# Minibinder edits against LptE

The target is the LPS-assembly lipoprotein LptE from Mergibacter septicus.

Target sequence: MKYLRSCLLLMLTISLSACGFHFENQSELAQKLQHLHLESNDPYADMTVAMRQELKRHQLLVNENQVKDSTAPILRINSVQTNSQVASVFQQGRAAETILSLTVNAVLIINNQRYPIQVKSNRVFFDNPREALAKNTEKSAISQALYQQAAQQIWLKLLTIQKQLN

Starting binder sequence: DEEDEKEKLELIDEIMEIFNILHFILQRRIRRIYEREIRRRRRRGRDDDDDERRIRLIYRDASKMLDMVYNIFLNFLEPIILSIN

Here is the predicted structure of the unmutated complex.
């Protein structure tokens, strides 16, 4: 038990540093992405909403449906593919574990050059009607986590690409 | 110089992929432990609603903690990317 307390305190300390550090590190690269246009086939899709929230968290001014500035960077979400695969079964053949997968293909268009971005998120859903919380509520929460994780990965890839361009 | 920066950024991408896989494996393992414990208690006839509810909450807290660690790790990569030359 005392090692658990020490681990929790260490993790809490790292968390506080990461949050504060995050604000300071956005100044220069975020400015170059300041007028980012977010494009998608569906502005109300879960992936688009998650990406918009992630960009706002980093204090970017996101334009989606306004007149495009031909010099502004564009993040276009090209495809969002969800997949469900059975990973294990009960003895009666009923699915016991289902892997919920999300693959997002996007492109960053900056300086008239295209930089493809692909991210993947996976979560397991255990389909046990007797032990599960309300199934729809749990599945919805897992799905939202998949989209948020994908958005975070896309953000990091945007930073990686922008760093390489400088 | 630019090759060194590119190699470091590619390493970060690889680390992101490895941690994504590890996070998935650990989430799956936590879920399997919970399901096995619930089945064990039902076989013993000790399945009162309050006991199963406590175990379910412990699983939820463990899964949420793992999500928090994953999110912290991703946020920590941001300043590392910015500091690469």
């Amino acid at each position: 038990m005392k090692y658990l307390r020490s681990c929790l305190l260490l993790m809490l300390t790292i968390s506080l540093s990461a949050c504060g550090f995050h604000f300071e590190n956005q100044s220069e690269l975020a400015q170059k992405l300041q007028h980012l246009h977010l494009e998608s086939n569906d502005p109300y899709a879960d992936m688009t909403v998650a990406m918009r929230q992630e960009l706002k968290r980093h204090q970017l001014l996101v334009n989606e449906n306004q007149v495009k500035d031909s010099t502004a960077p564009i993040l276009r979400i090209n495809s969002v593919q969800t997949n469900s695969q059975v990973a294990s079964v009960f003895q009666q053949g009923r699915a016991a574990e289902t892997i919920l997968s999300l693959t997002v293909n996007a492109v960053l268009i900056i300086n008239n050059q295209r930089y493809p971005i692909q991210v993947k998120s996976n979560r397991v859903f255990f389909d046990n009607p007797r032990e599960a919380l309300a199934k729809n509520t749990e599945k919805s929460a897992i799905s939202q986590a998949l989209y948020q994780q994908a958005a975070q990965q896309i953000w990091l890839k945007l930073l990686t690409i922008q760093k390489q361009l400088n | 110089d630019e090759e060194d920066e590119k190699e470091k950024l590619e390493l970060i991408d690889e680390i992101m992929e490895i941690f994504n896989i590890l996070h998935f494996i650990l989430q799956r393992r936590i879920r399997r432990i919970y399901e096995r414990e619930i089945r064990r208690r039902r076989r013993r006839g000790r399945d009162d609603d309050d006991d199963e509810r406590r175990i379910r909450l412990i699983y939820r807290d463990a899964s949420k903690m793992l999500d928090m660690v994953y999110n912290i790790f991703l946020n920590f990569l941001e300043p590392i990317i910015l500091s690469i030359n």

All structures and binding effects described here are computed predictions, not measurements.

## R32I and E78R

The predicted effect of R32I and E78R on binding is detrimental, so the starting binder remains the reference, the design to beat. In the binder's first helix, R32 gives up a salt bridge to target E97, and isoleucine leans on target F126 instead. In the second helix, E78 hydrogen-bonds to target H22 and W155, whereas arginine bonds to target Q26. Either loss could be responsible.

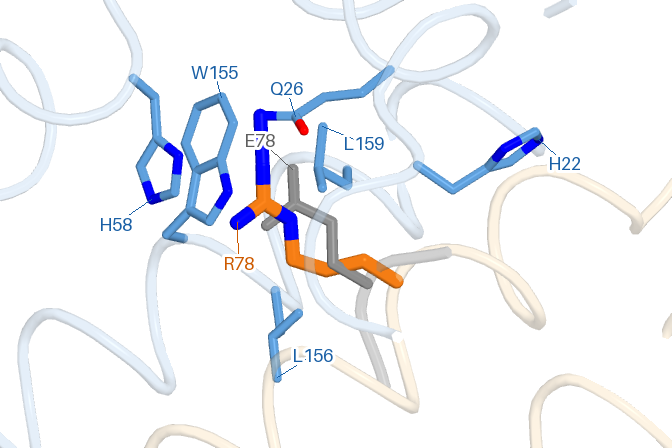
E78R near target H22, Q26 and W155, with the old side chain in gray, the new one in orange and target residues in blue. These views use one predicted model apiece and draw its polar contacts as dashes; the text goes by what most predictions agree on, which may be fewer bonds.

## I84V

No effect on affinity is expected from I84V. This residue, in the binder's terminal loop, hydrogen-bonds to target K163 through its backbone. Valine keeps that bond, which probably explains why the smaller side chain makes little difference.

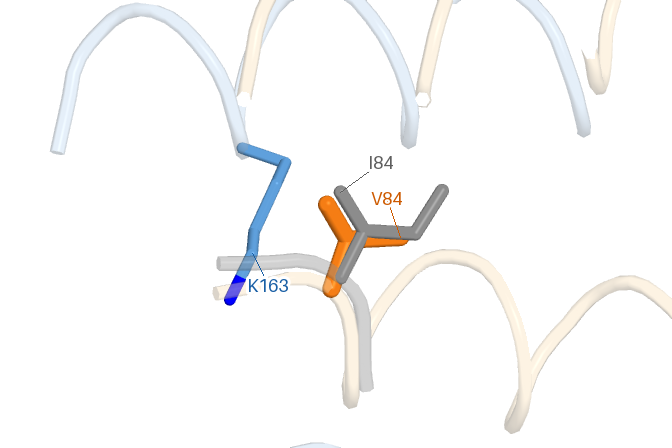
I84V beside target K163.

## D13E

With D13E applied, predicted binding is maintained. D13, in the first helix, forms a salt bridge with target K157, while the longer glutamate only grazes target K157 and T160. The bridge thus appears dispensable here.

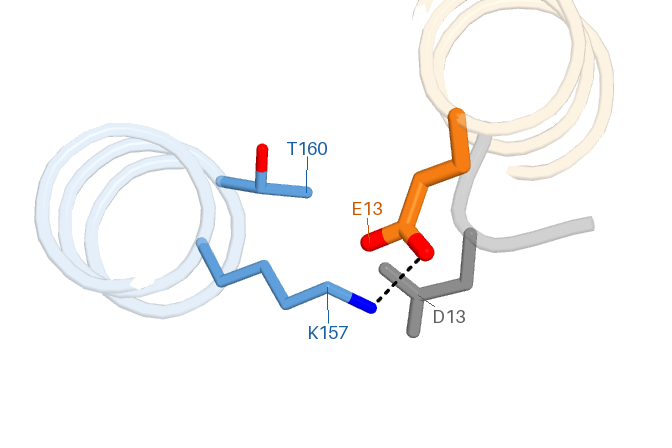
D13E with target K157 and T160.

## E35L

The modelled effect of E35L on binding is neutral. Glutamate and leucine both rest against target F126 from the first helix. Leucine is the more natural partner for an aromatic ring, but neither that match nor a new salt bridge from binder E52 to target R130 brings a clear gain.

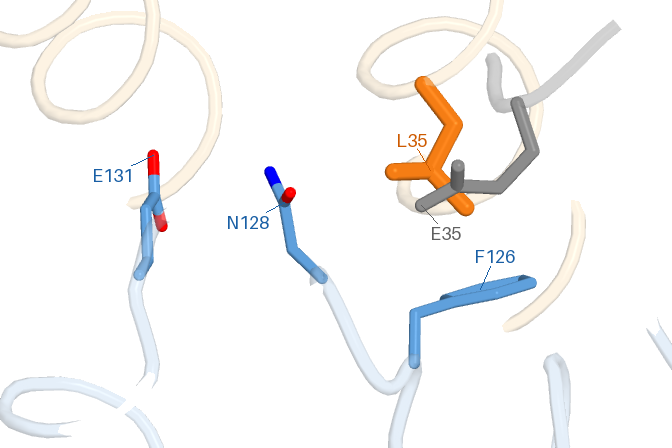
E35L near target F126, N128 and E131.

## E78D

The expected effect of E78D on affinity is detrimental. Aspartate keeps the hydrogen bond to target W155 and the contact with target L159, but exchanges target H22 for Q26 as a bonding partner. Since the charge is unchanged, the shorter side chain may simply fit this site less well.

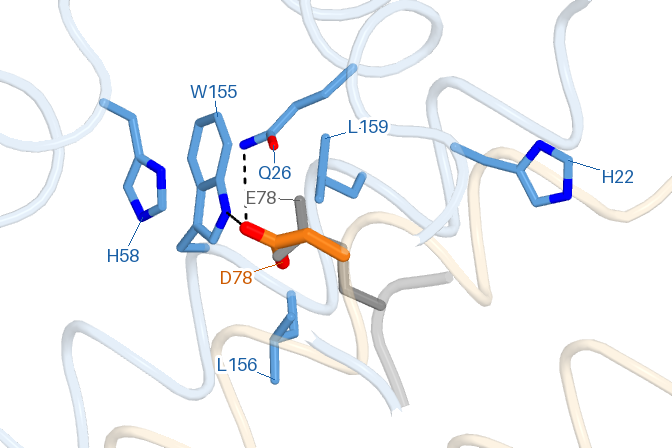
E78D among target H22, Q26, W155 and L159.

## R60P

With R60P applied, binding is predicted to hold steady. Neither residue makes a lasting target contact from this spot in the second helix. Proline usually strains a helix, so the tolerance seen here deserves some caution.

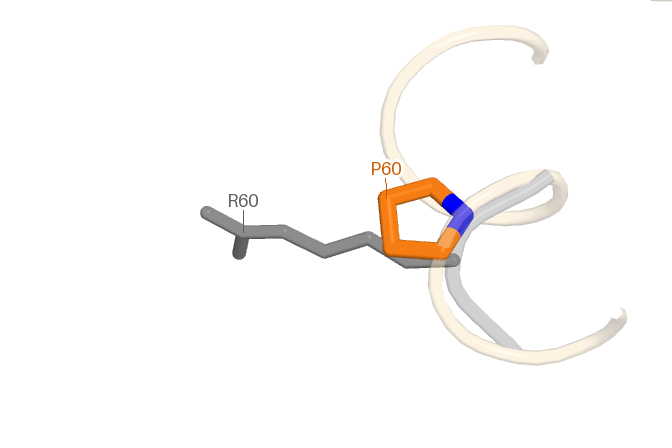
R60P, with the old binder laid onto the new pose and no target residue close enough to draw.

## I72A

The computed effect of I72A on binding is neutral. Isoleucine in the second helix touches target S15, and alanine still does. The extra hydrophobic bulk seems to add little against this small polar residue.

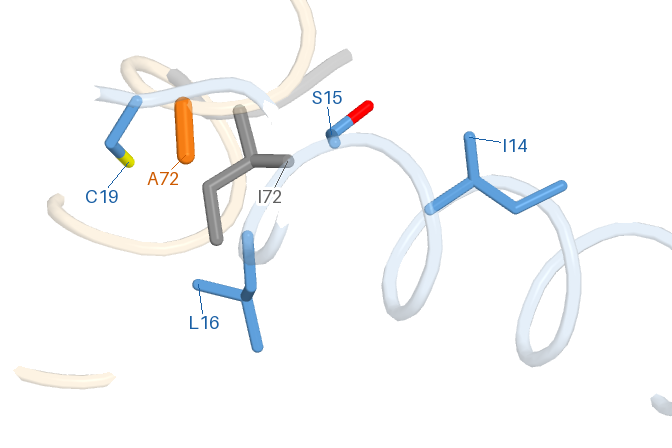
I72A near target I14, S15, L16 and C19.

## L74E

For affinity, L74E is predicted to be detrimental. L74, in the second helix, lies against target Q152 and L156. Glutamate keeps both contacts and adds a salt bridge to target R57 and a hydrogen bond to target H58, but it also approaches the negative target E54. Repulsion, together with the cost of placing a charge against leucine, plausibly outweighs the new bonds.

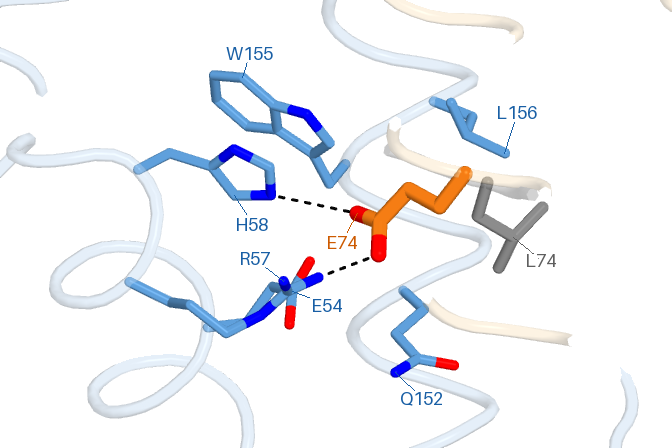
L74E near target E54, R57, H58, Q152 and L156, with the old binder laid onto the new pose.

## R60A

With R60A applied, modelled binding stays about the same. Alanine, like arginine and proline, finds no stable partner on the target. Together, these variants suggest that position 60 contributes little to the interface.

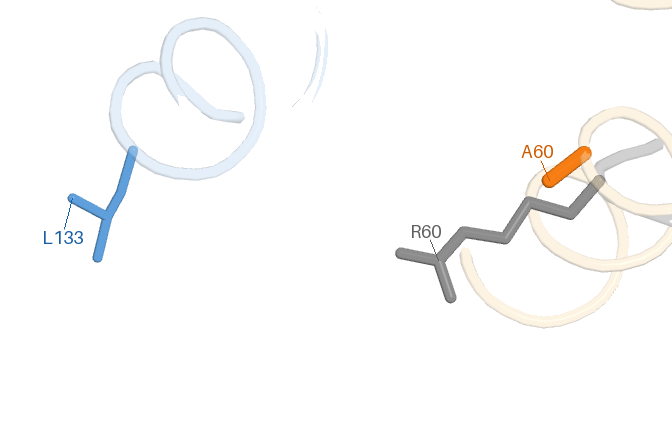
R60A with target L133.

## D67R

The predicted effect of D67R on binding is strongly detrimental. D67, in the second helix, forms a salt bridge with target R123. With arginine there, the binder can no longer be placed on the target with confidence. The likely cause is that an attractive pair becomes two facing positive charges.

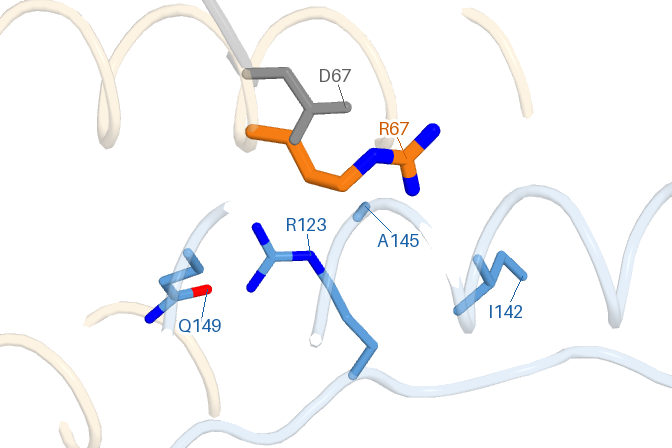
D67R near target R123, I142, A145 and Q149.

## R31V and E78Q

The expected effect of R31V and E78Q on affinity is beneficial, and this candidate becomes the reference, carrying both edits forward. R31, in the first helix, forms a salt bridge with target E138 and a hydrogen bond to the backbone of target F126. Valine gives these up and nestles against target E97, V124 and F126, while binder Y34 also comes to touch F126. A compact nonpolar group may suit this partly hydrophobic strand surface.

Q78 loses target H22 but still bonds to target W155 and touches target L159, keeping glutamate's length without its charge. Neither edit is tested alone, so the credit cannot be divided.

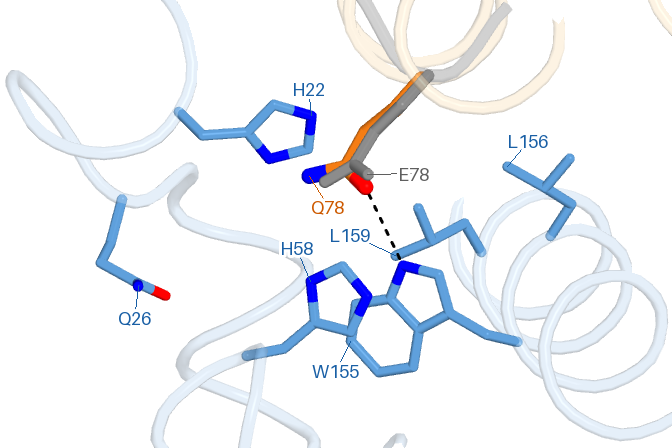
E78Q among target H22, W155 and L159.

## R56N and I81A

With R56N and I81A applied, predicted binding is sharply reduced. Both positions lie in the second helix. R56 forms a salt bridge with target E131, which asparagine hardly reaches. I81 sits against target L159, whereas alanine only brushes target L156, T160 and K163. An ion pair and a hydrophobic contact disappear together, and either or both could account for the drop.

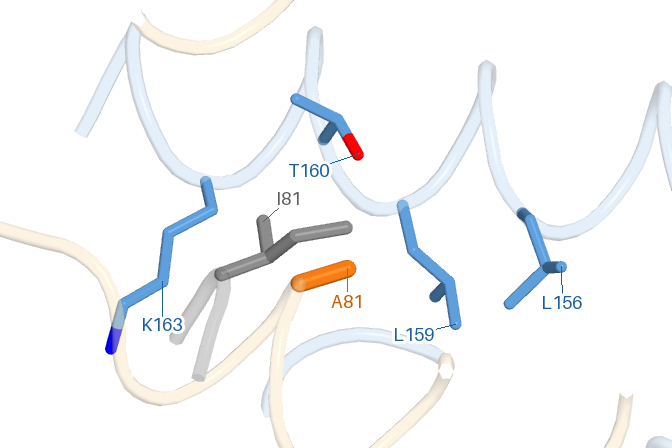
I81A near target L156, L159, T160 and K163.

## E5D and M16D

The modelled effect of E5D and M16D on binding is severely detrimental, and no reliable bound arrangement emerges. In the reference's first helix, E5 only skims target K163, while M16 lies against target L156 and K157. Putting a short, charged group in that hydrophobic contact is the more plausible cause, though the candidate does not separate the edits.

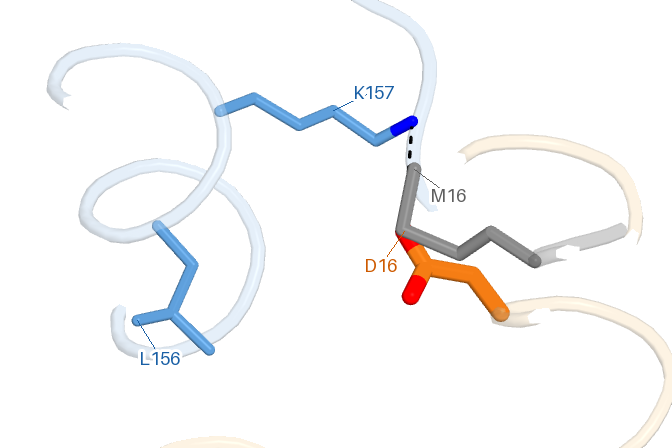
M16D beside target L156 and K157.

## F24V

In terms of affinity, F24V is expected to be detrimental. From the first helix, the F24 ring covers target strand residues I99, N122 and R123. Valine reaches only target V124, and the binder shifts. A small branched side chain probably cannot replace the ring's broad surface.

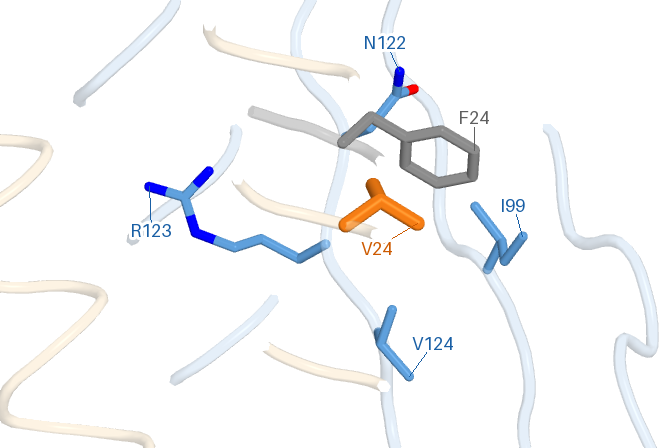
F24V with target I99, N122, R123 and V124.

## Y70H

With Y70H applied, computed binding is maintained. Y70, in the second helix, touches target Q149 and hydrogen-bonds to target Q153, while histidine bonds to Q149 instead. The binder moves, gaining a salt bridge from its D13 to target K157 and losing one from its R28 to target E97. Either polar ring seems acceptable beside these glutamines.

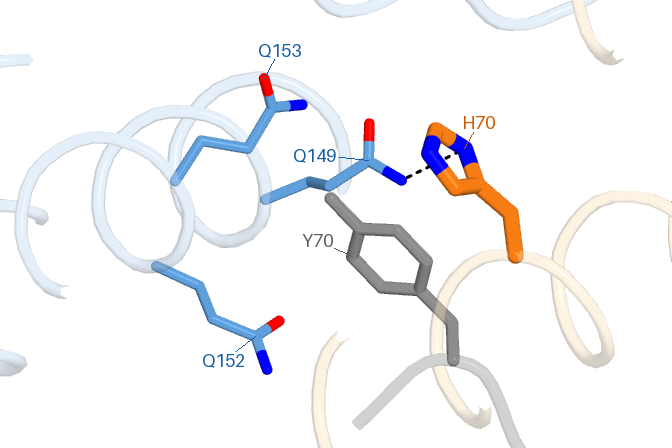
Y70H near target Q149, Q152 and Q153.

## I81L

The predicted effect of I81L on binding is detrimental. Leucine keeps the contact with target L159 and adds target T160. Nearby, however, binder L77 leaves target L156, and binder L82 loses its backbone hydrogen bond to target K163. The two side chains are the same size, so the altered branching may be what unsettles these neighbors.

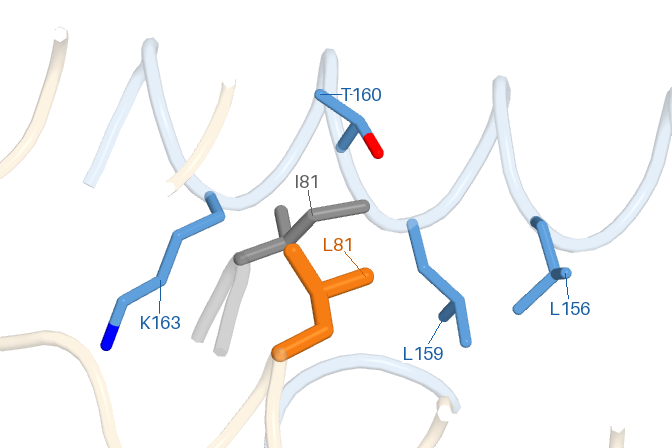
I81L among target L156, L159, T160 and K163.

## M16F

The expected effect of M16F on affinity is strongly detrimental. Methionine touches target L156 and K157, whereas phenylalanine touches target Q153 and L156. The binder shifts, and its N20 loses a hydrogen bond to Q153. Hydrophobicity alone appears insufficient here, and a slim, flexible chain may fit where a rigid ring does not.

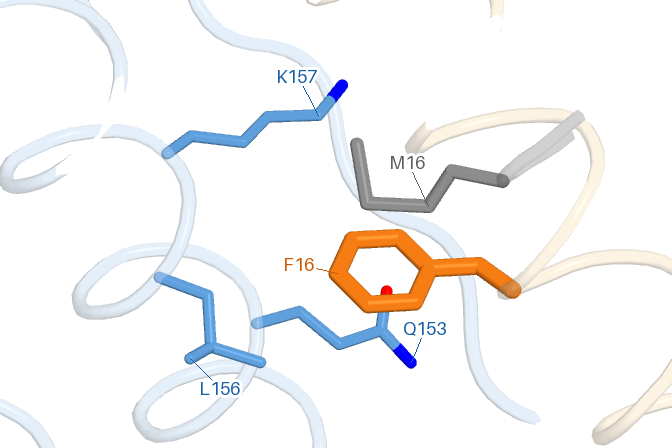
M16F near target Q153, L156 and K157.

## H23F

With H23F applied, predicted binding is greatly enhanced, and this candidate becomes the reference. H23, in the first helix, makes only glancing contact with target R123 and Q149. Phenylalanine likewise just skims them, along with target N122, so its own contacts do not explain the gain.

The binder repositions: its L9 leaves target T160 and K163 for Y115 and I161, its K8 reaches target Q164, and its M16 leaves target L156. The ring may favor a better overall seating, although movement alone is no advantage, since F24V and M16F also shift the binder.

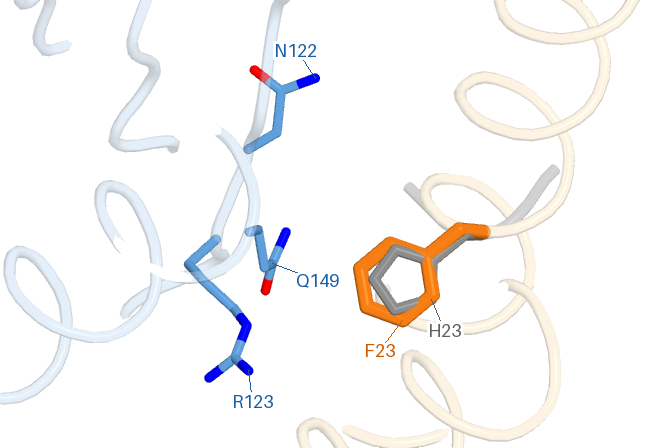
H23F near target N122, R123 and Q149.

## The final design

The best design overall carries H23F, R31V and E78Q. It is predicted to bind far better than the starting binder, and its interface is modelled with confidence.

Final binder sequence: DEEDEKEKLELIDEIMEIFNILFFILQRRIVRIYEREIRRRRRRGRDDDDDERRIRLIYRDASKMLDMVYNIFLNFLQPIILSIN

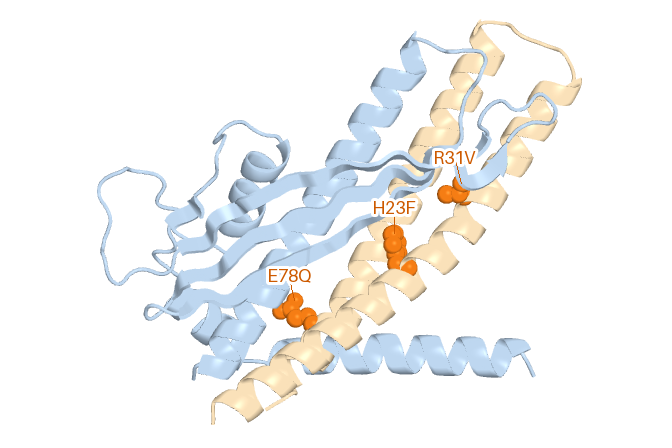
The final complex, with the target in pale blue, the binder in pale orange and the side chains that differ from the start as orange spheres.

## What the predictions favor against LptE

The predictions favor nonpolar side chains against two target surfaces. On the strands around target I99, N122 and V124, binder position 24 prefers a broad aromatic ring, with phenylalanine beside it at 23. Along the target helix from Q152 to T160, the favored binder residues are flexible methionine at 16, leucine at 74 and isoleucine at 81. Valine at 31 and glutamine at 78 are supported only as a pair.

Among charged residues, the clearest preference is for aspartate at binder position 67, facing target R123. Binder R32 and R56 pair with target E97 and E131 and seem worth keeping, though each is changed only alongside another edit. Binder positions 13, 35, 60, 70, 72 and 84 tolerate the substitutions tried, without clear benefit.

The predictions argue against a positive charge at 67, an acid at 74, a small side chain at 24, aspartate at 78 and leucine at 81. At 16, they disfavor an aromatic ring and probably a short acid as well.